# Substitutions in a minibinder against a MerR family protein

The target is a MerR HTH family regulatory protein from Gemmiger formicilis, possibly a single domain of it.

Target sequence: MPEDMKKLFQITEAARACSLSRSTLLRLEEKGLLTPAYTAPDSGRRYYDNHNVARIIQIEKLKAMGLC

Starting binder, 94 residues: SEEERERAREKRILHRVMGVLHAEFRRAGVGDDERADIVSKIAPLIADFAVRQGLSPEDAGRVARELARALLRERPASLAEAVRFIRRELRRRA

Here is the predicted structure of the unmutated complex.
């Protein structure tokens, strides 16, 4: 099993894991910088995996360095 | 590449499992919040099983449907009990 399929986070859990707000995650998605591992079609509820969390952290690191 | 094909298969399996679990629990009247909590915990377990067993996305969906229905019949008293039930069922099927 790829490591990134071992755990799923709902948006509040993912935001907490990254020390960010839910709004920030939604803006990253709107900008095309983040795609949740799954989005439920009936409710729109987003699920994030470990790959998503790693990607968010990478983006925030690059922003702090002034690179994006 | 072979690695890219395998990752694509794993994504298809996860998507199929998630879709089936949501549909089954919604049909059974499980509310949105409870459904999200259950699915977030058991879908990775089922998807991991399906990948390790070499199942197609279609067969992974069939397993997910069977497990969802078994869980609904079991009527566990807590999320922790639901997860333990699913782990036990997956071990039996391995």

The site includes the target's Lys6, Lys7, Leu8 and Gln10, strand residues Ala37, Tyr38, Arg45 and Tyr47, and loop residue Asp42. The binder faces it with helix 1 (including positions 15 to 26) and helix 2 (including 32 to 48).

All structures and binding outcomes here are computed, not measured. Each variant is built on and compared with the incumbent, the best design so far. Substituted positions always belong to the binder.

## R26Y+D32W

Problem: How does R26Y+D32W change predicted affinity?

Solution: It probably lowers it sharply, and no reliable complex emerges. Arg26 loses the charge behind its salt bridge to target Asp42, while tryptophan adds bulk near target Ser43 and Arg45. Either could be responsible.

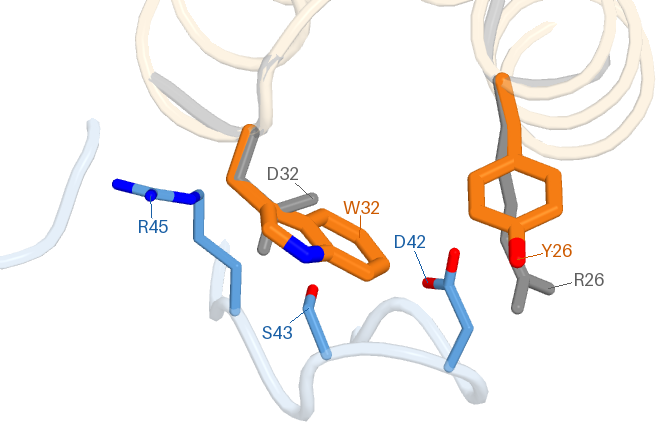
R26Y+D32W overlaid on the incumbent's pose near target Asp42, Ser43 and Arg45, with old side chains gray, new ones orange and target residues blue. Each close-up shows one of several predicted models, with close polar atoms joined by dashes; some don't hold up in repeat predictions, and the text doesn't count them.

## M18A+H22R

Problem: Suppose M18A+H22R were present. Would predicted binding be poorer?

Solution: Yes, far poorer, with placement uncertain. Met18 rests against target Leu8, Tyr38 and Tyr47, and His22 hydrogen-bonds to that Tyr47. Alanine may leave a cavity, and arginine may not replace the ring.

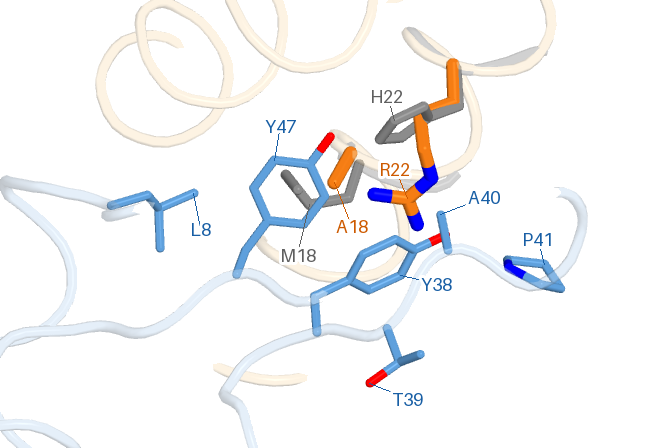
M18A+H22R overlaid on the incumbent's pose near target Leu8, Tyr38 and Tyr47.

## E10V+D32Q+A43V

Problem: How does E10V+D32Q+A43V look for predicted binding?

Solution: Very poor; no dependable pose remains. Glu10 has no stable contact, Asp32 grazes target Ser43 and Arg45, and Ala43 grazes target Leu8. Such marginal contacts do not explain the drop.

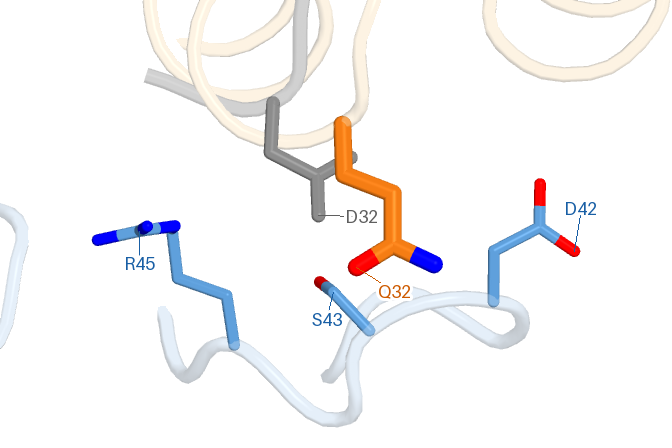
D32Q near target Asp42, Ser43 and Arg45.

## M18F+R26Y

Problem: How does M18F+R26Y change predicted affinity?

Solution: It probably lowers it greatly, leaving the pose unresolved. Rigid phenylalanine may fit badly where flexible Met18 meets the target's leucine and tyrosines, and the bridge to target Asp42 again loses its arginine.

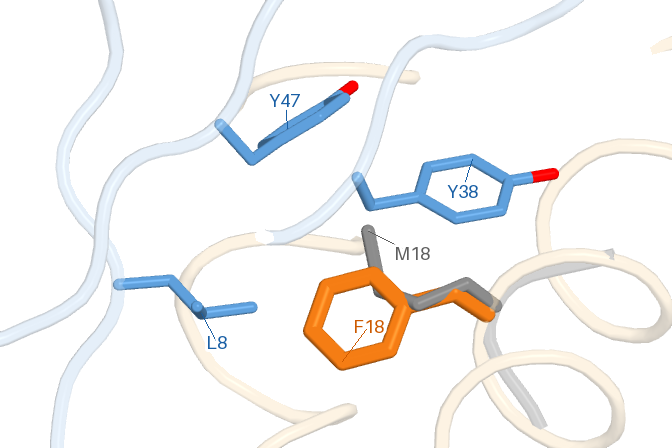
M18F overlaid on the incumbent's pose near target Leu8, Tyr38 and Tyr47.

## M18I+D33S+D48Y

Problem: Suppose M18I+D33S+D48Y were present. Would predicted binding be poorer?

Solution: No, about as good, so the incumbent stays. Ile18 keeps methionine's partners, Ser33 gives up a salt bridge to target Arg45, and Tyr48 reaches target Pro2. Binder Val39 and Val51 gain packing, while His22 and Ser40 lose it and His15 loses a hydrogen bond. These changes may cancel.

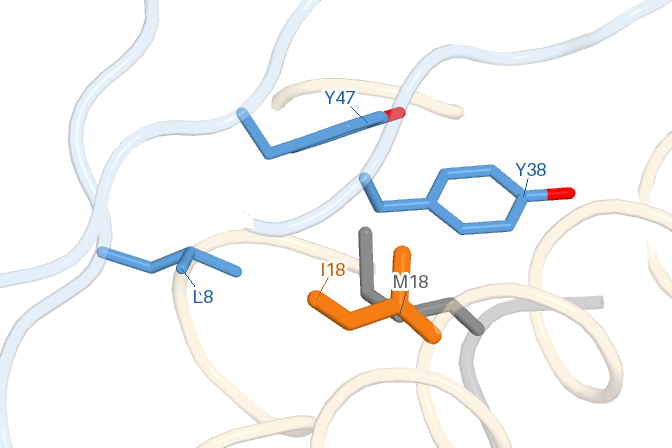
M18I near target Leu8, Tyr38 and Tyr47.

## E10Q+H22R+A47G

Problem: How does E10Q+H22R+A47G look for predicted binding?

Solution: Very poor, without a trustworthy pose. Of the replaced residues, only His22 steadily contacts the target, at Tyr47. That makes H22R a suspect, though glycine could also loosen helix 2.

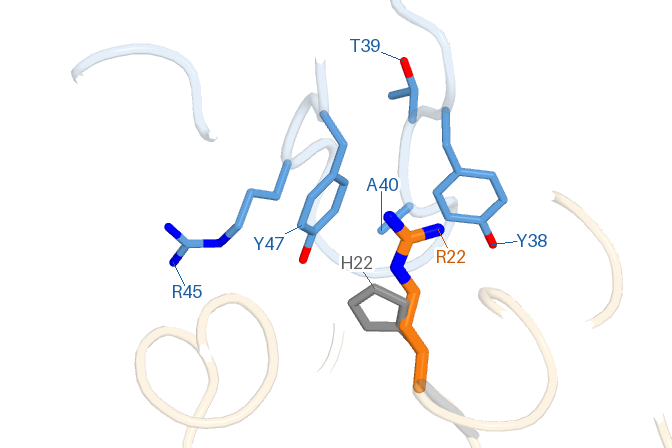
H22R overlaid on the incumbent's pose near target Tyr38, Arg45 and Tyr47.

## E4R+K11R

Problem: How does E4R+K11R change predicted affinity?

Solution: It probably lowers it steeply, and docking becomes uncertain. E4R reverses a charge and K11R keeps one, but neither original residue holds the target, so the contacts offer no explanation.

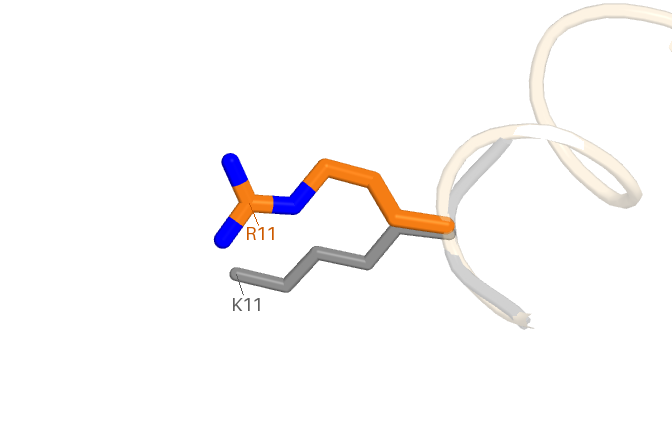
K11R overlaid on the incumbent's pose, with no target residue close enough to draw.

## L14E+D48Q

Problem: Suppose L14E+D48Q were present. Would predicted binding be poorer?

Solution: Yes, much poorer, with no settled pose. Leu14 only brushes target Ala37, and Asp48 has no regular partner. A charge at position 14 may be costly to bury.

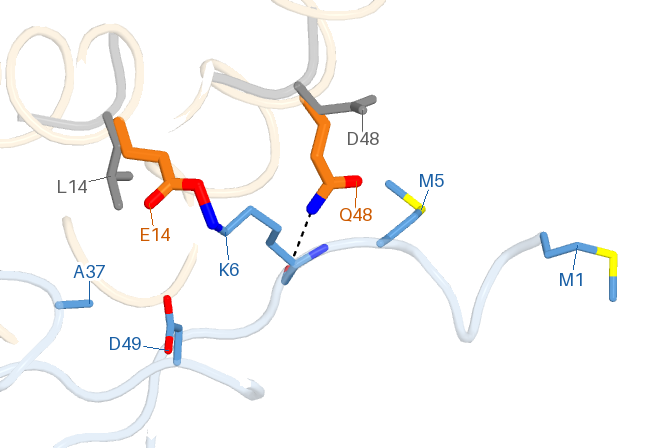
L14E+D48Q near target Met1, Met5, Lys6 and Ala37.

## L14H+A36R+S40G

Problem: How does L14H+A36R+S40G look for predicted binding?

Solution: Very poor; the complex is ill defined. Ala36 nestles against target Arg45 and Tyr47, where arginine could bring crowding and repulsion. Glycine removes the side chain touching that tyrosine, and position 14 again turns polar.

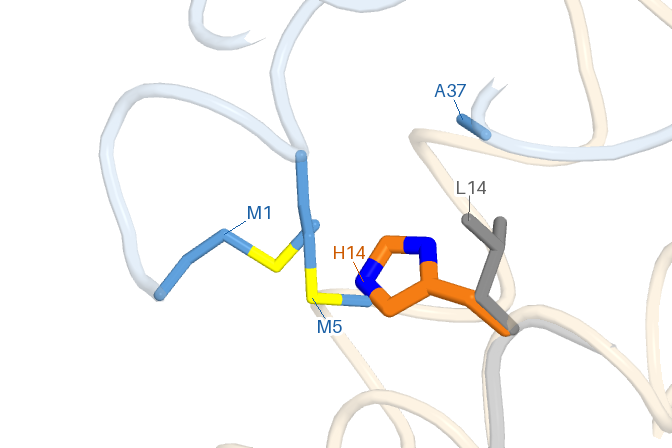
L14H overlaid on the incumbent's pose near target Met1, Met5 and Ala37.

## D33G+D37E+A43Q

Problem: How does D33G+D37E+A43Q change predicted affinity?

Solution: It probably lowers it heavily, with no convincing pose. Asp33 pairs with target Arg45, but losing that bridge was tolerated alongside M18I+D48Y. Glycine's flexibility, a longer acid facing target Gln10, or bulk beside target Leu8 may matter instead.

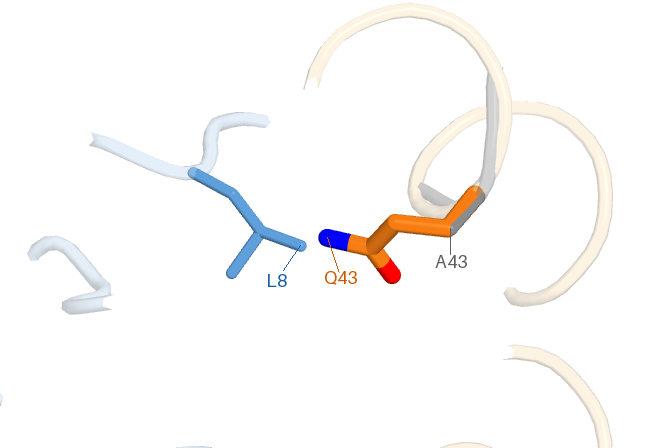
A43Q overlaid on the incumbent's pose near target Leu8.

## K11R+D48I

Problem: Suppose K11R+D48I were present. Would predicted binding be poorer?

Solution: No, better, and this variant becomes the incumbent. Unlike aspartate, Ile48 lies against target Pro2, Met5 and Lys6, and binder Glu10 now meets target Met1. Arg11 still has no steady partner, so nonpolar packing is the likelier cause, though it is not isolated.

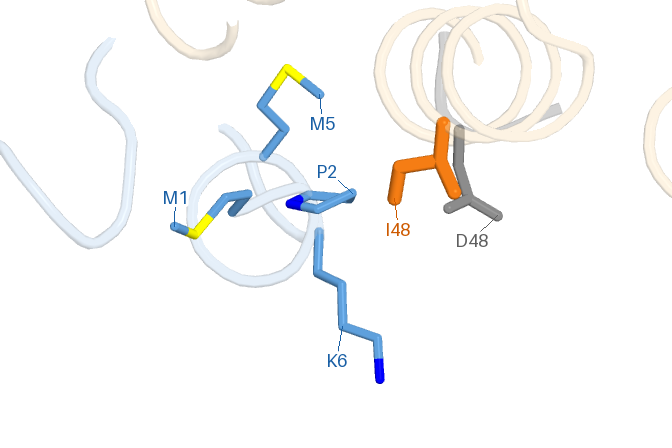
D48I near target Met1, Pro2, Met5 and Lys6.

## D32I+D33F

Problem: How does D32I+D33F look for predicted binding?

Solution: Very poor, with no reliable placement. Both aspartates form salt bridges to target Arg45 in the current incumbent, and hydrophobic replacements presumably leave its charge unpaired.

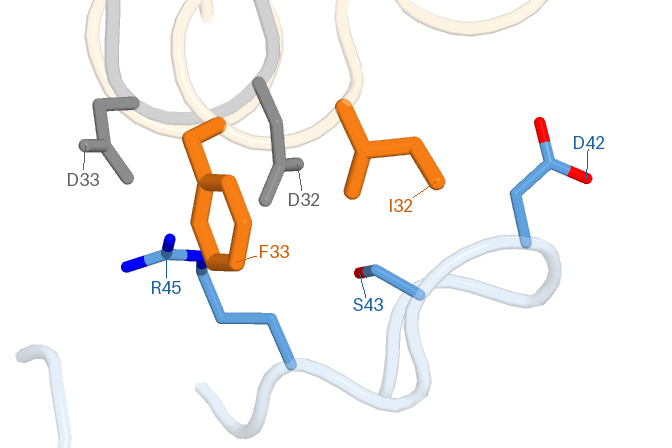
D32I+D33F near target Asp42, Ser43 and Arg45.

## R7L+H22V

Problem: How does R7L+H22V change predicted affinity?

Solution: It probably lowers it drastically, leaving the pose in doubt. Arg7 makes no lasting contact, whereas valine cannot supply His22's ring or its hydrogen bond to target Tyr47, making H22V the likelier cause.

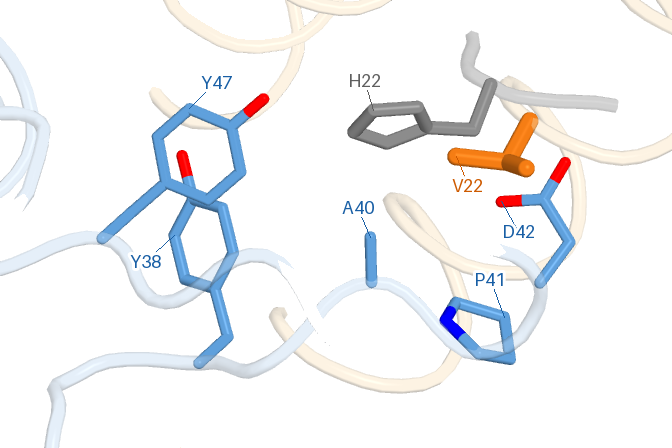
H22V near target Tyr38, Asp42 and Tyr47.

## M18I+D37Y

Problem: Suppose M18I+D37Y were present. Would predicted binding be poorer?

Solution: Yes, far poorer, with no credible pose. M18I was tolerated earlier, albeit in another background. Suspicion therefore falls on D37Y, which puts a bulky ring where aspartate hydrogen-bonds to target Gln10.

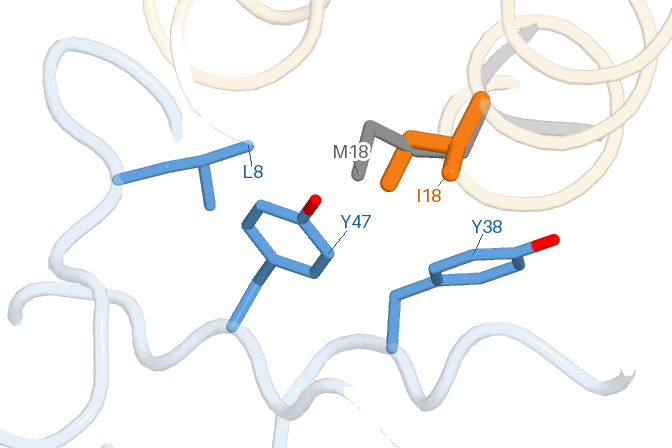
M18I overlaid on the incumbent's pose near target Leu8, Tyr38 and Tyr47.

## L14E+G19R

Problem: How does L14E+G19R look for predicted binding?

Solution: Very poor; the binder cannot be placed with confidence. Leu14 now leans on target Met5, an unpromising neighbor for glutamate. Arginine may also be too long where Gly19 skims target Tyr38.

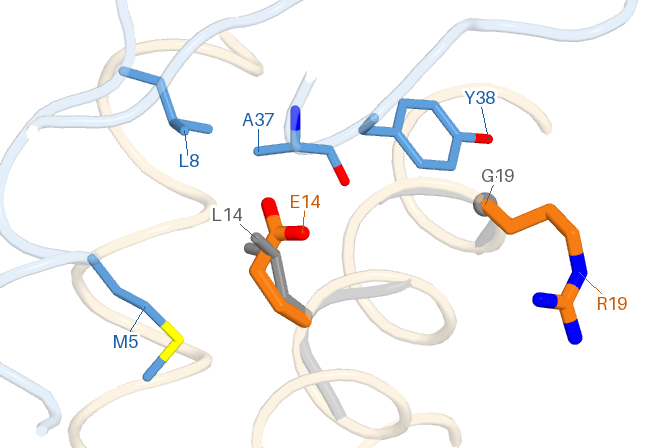
L14E+G19R overlaid on the incumbent's pose near target Met5, Leu8, Ala37 and Tyr38.

## E10D+G19D

Problem: How does E10D+G19D change predicted affinity?

Solution: It probably raises it, giving a new incumbent. Asp19 packs against target Tyr38 and hydrogen-bonds to it, and binder His22 also gains that ring. Asp10 touches target Met5 as well as Met1. Short acids seem to fit both places, though their contributions cannot be separated.

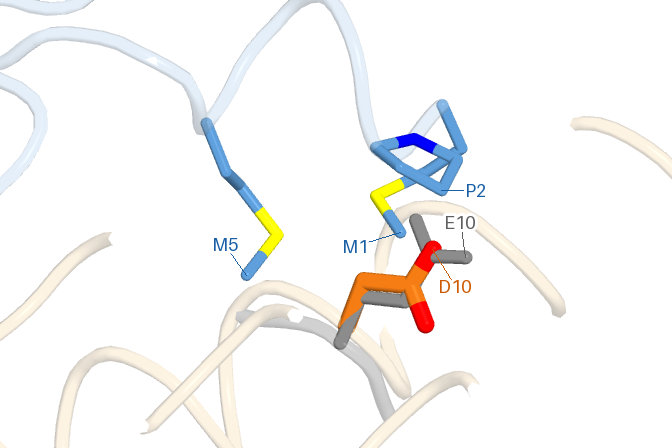
E10D near target Met1, Pro2 and Met5.

## A36S+A47L

Problem: Suppose A36S+A47L were present. Would predicted binding be poorer?

Solution: Yes, poorer, so neither is kept. Ser36 hydrogen-bonds to target Arg45 and Tyr47 but loses alanine's packing against the tyrosine. Leu47 touches target Met5, as alanine does, while binder Ile48 loses that contact. The new bonds may not repay the disturbed packing.

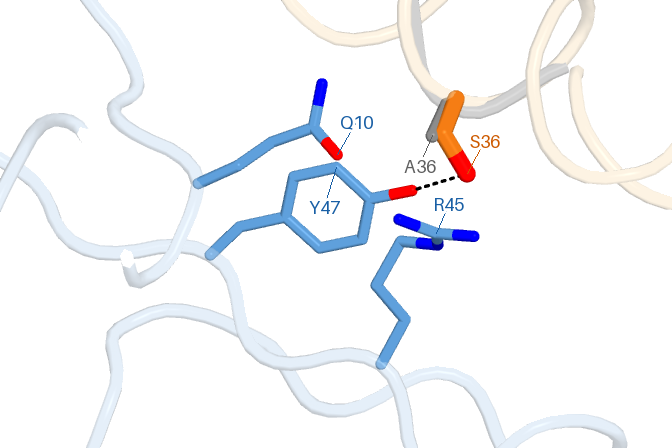
A36S near target Gln10, Arg45 and Tyr47.

## V20A+S40T+A82T

Problem: How does V20A+S40T+A82T look for predicted binding?

Solution: Promising: it improves, and all three are kept. Position 40 shifts from target Tyr47 to Leu8, which may suit threonine's extra methyl. Position 20 and helix 4's position 82 lack steady contacts but could act indirectly. The gain comes despite losing His22's hydrogen bond to target Tyr47 and Ile48's contact with target Met5.

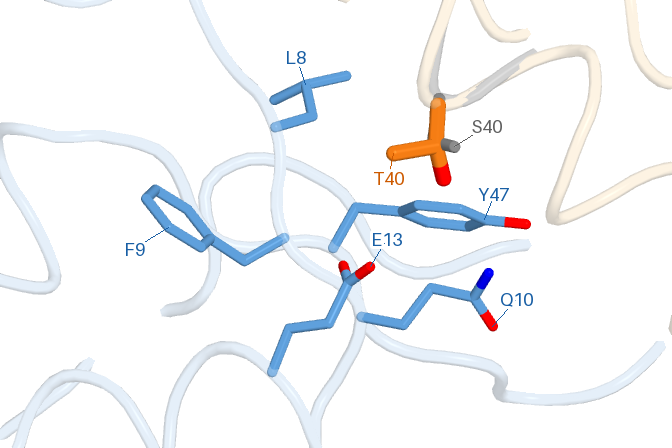
S40T near target Leu8, Phe9, Gln10 and Tyr47.

## What the target wants

The best design carries E10D+K11R+G19D+V20A+S40T+D48I+A82T. It is predicted to bind far better than the start, with a confidently modelled interface.

Final sequence: SEEERERARDRRILHRVMDALHAEFRRAGVGDDERADIVTKIAPLIAIFAVRQGLSPEDAGRVARELARALLRERPASLAETVRFIRRELRRRA

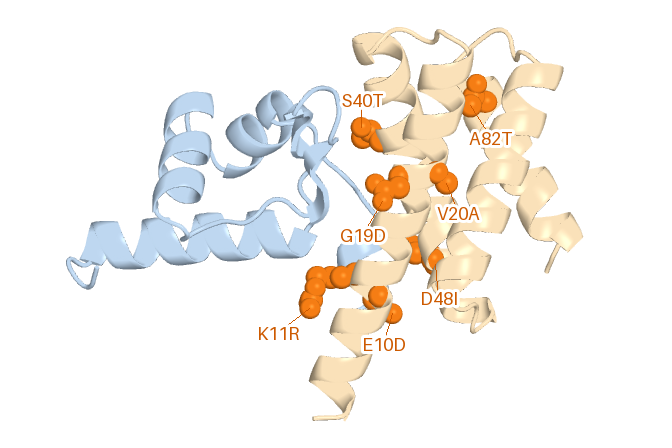
The final complex, with the target pale blue, the binder pale orange and side chains that differ from the start as orange spheres.

Because substitutions come in groups, preferences at single positions are inferences. At the center, the predictions favor close packing on target Leu8, Tyr38 and Tyr47: binder Met18 (isoleucine can be tolerated), the rings of His15 and His22, small Ala36, and Thr40 and Pro44.

Around this, they favor matched polar partners. Binder Arg26 and Arg35 pair with target Asp42, Asp32 and Asp33 with Arg45, Asp37 with Gln10, and Asp19 with Tyr38, while His15 bonds to the backbone of target Ala37. Toward the target's N-terminus, they favor binder Asp10 at Met1, Ala47 at Met5 and aliphatic Ile48 at Lys6, with Leu14 left nonpolar.

They argue against replacing binder His22 or Arg26, removing both acids facing target Arg45, adding bulk at binder positions 36, 37 or 43, introducing glycine into helix 2, and trading snug packing for extra hydrogen bonds.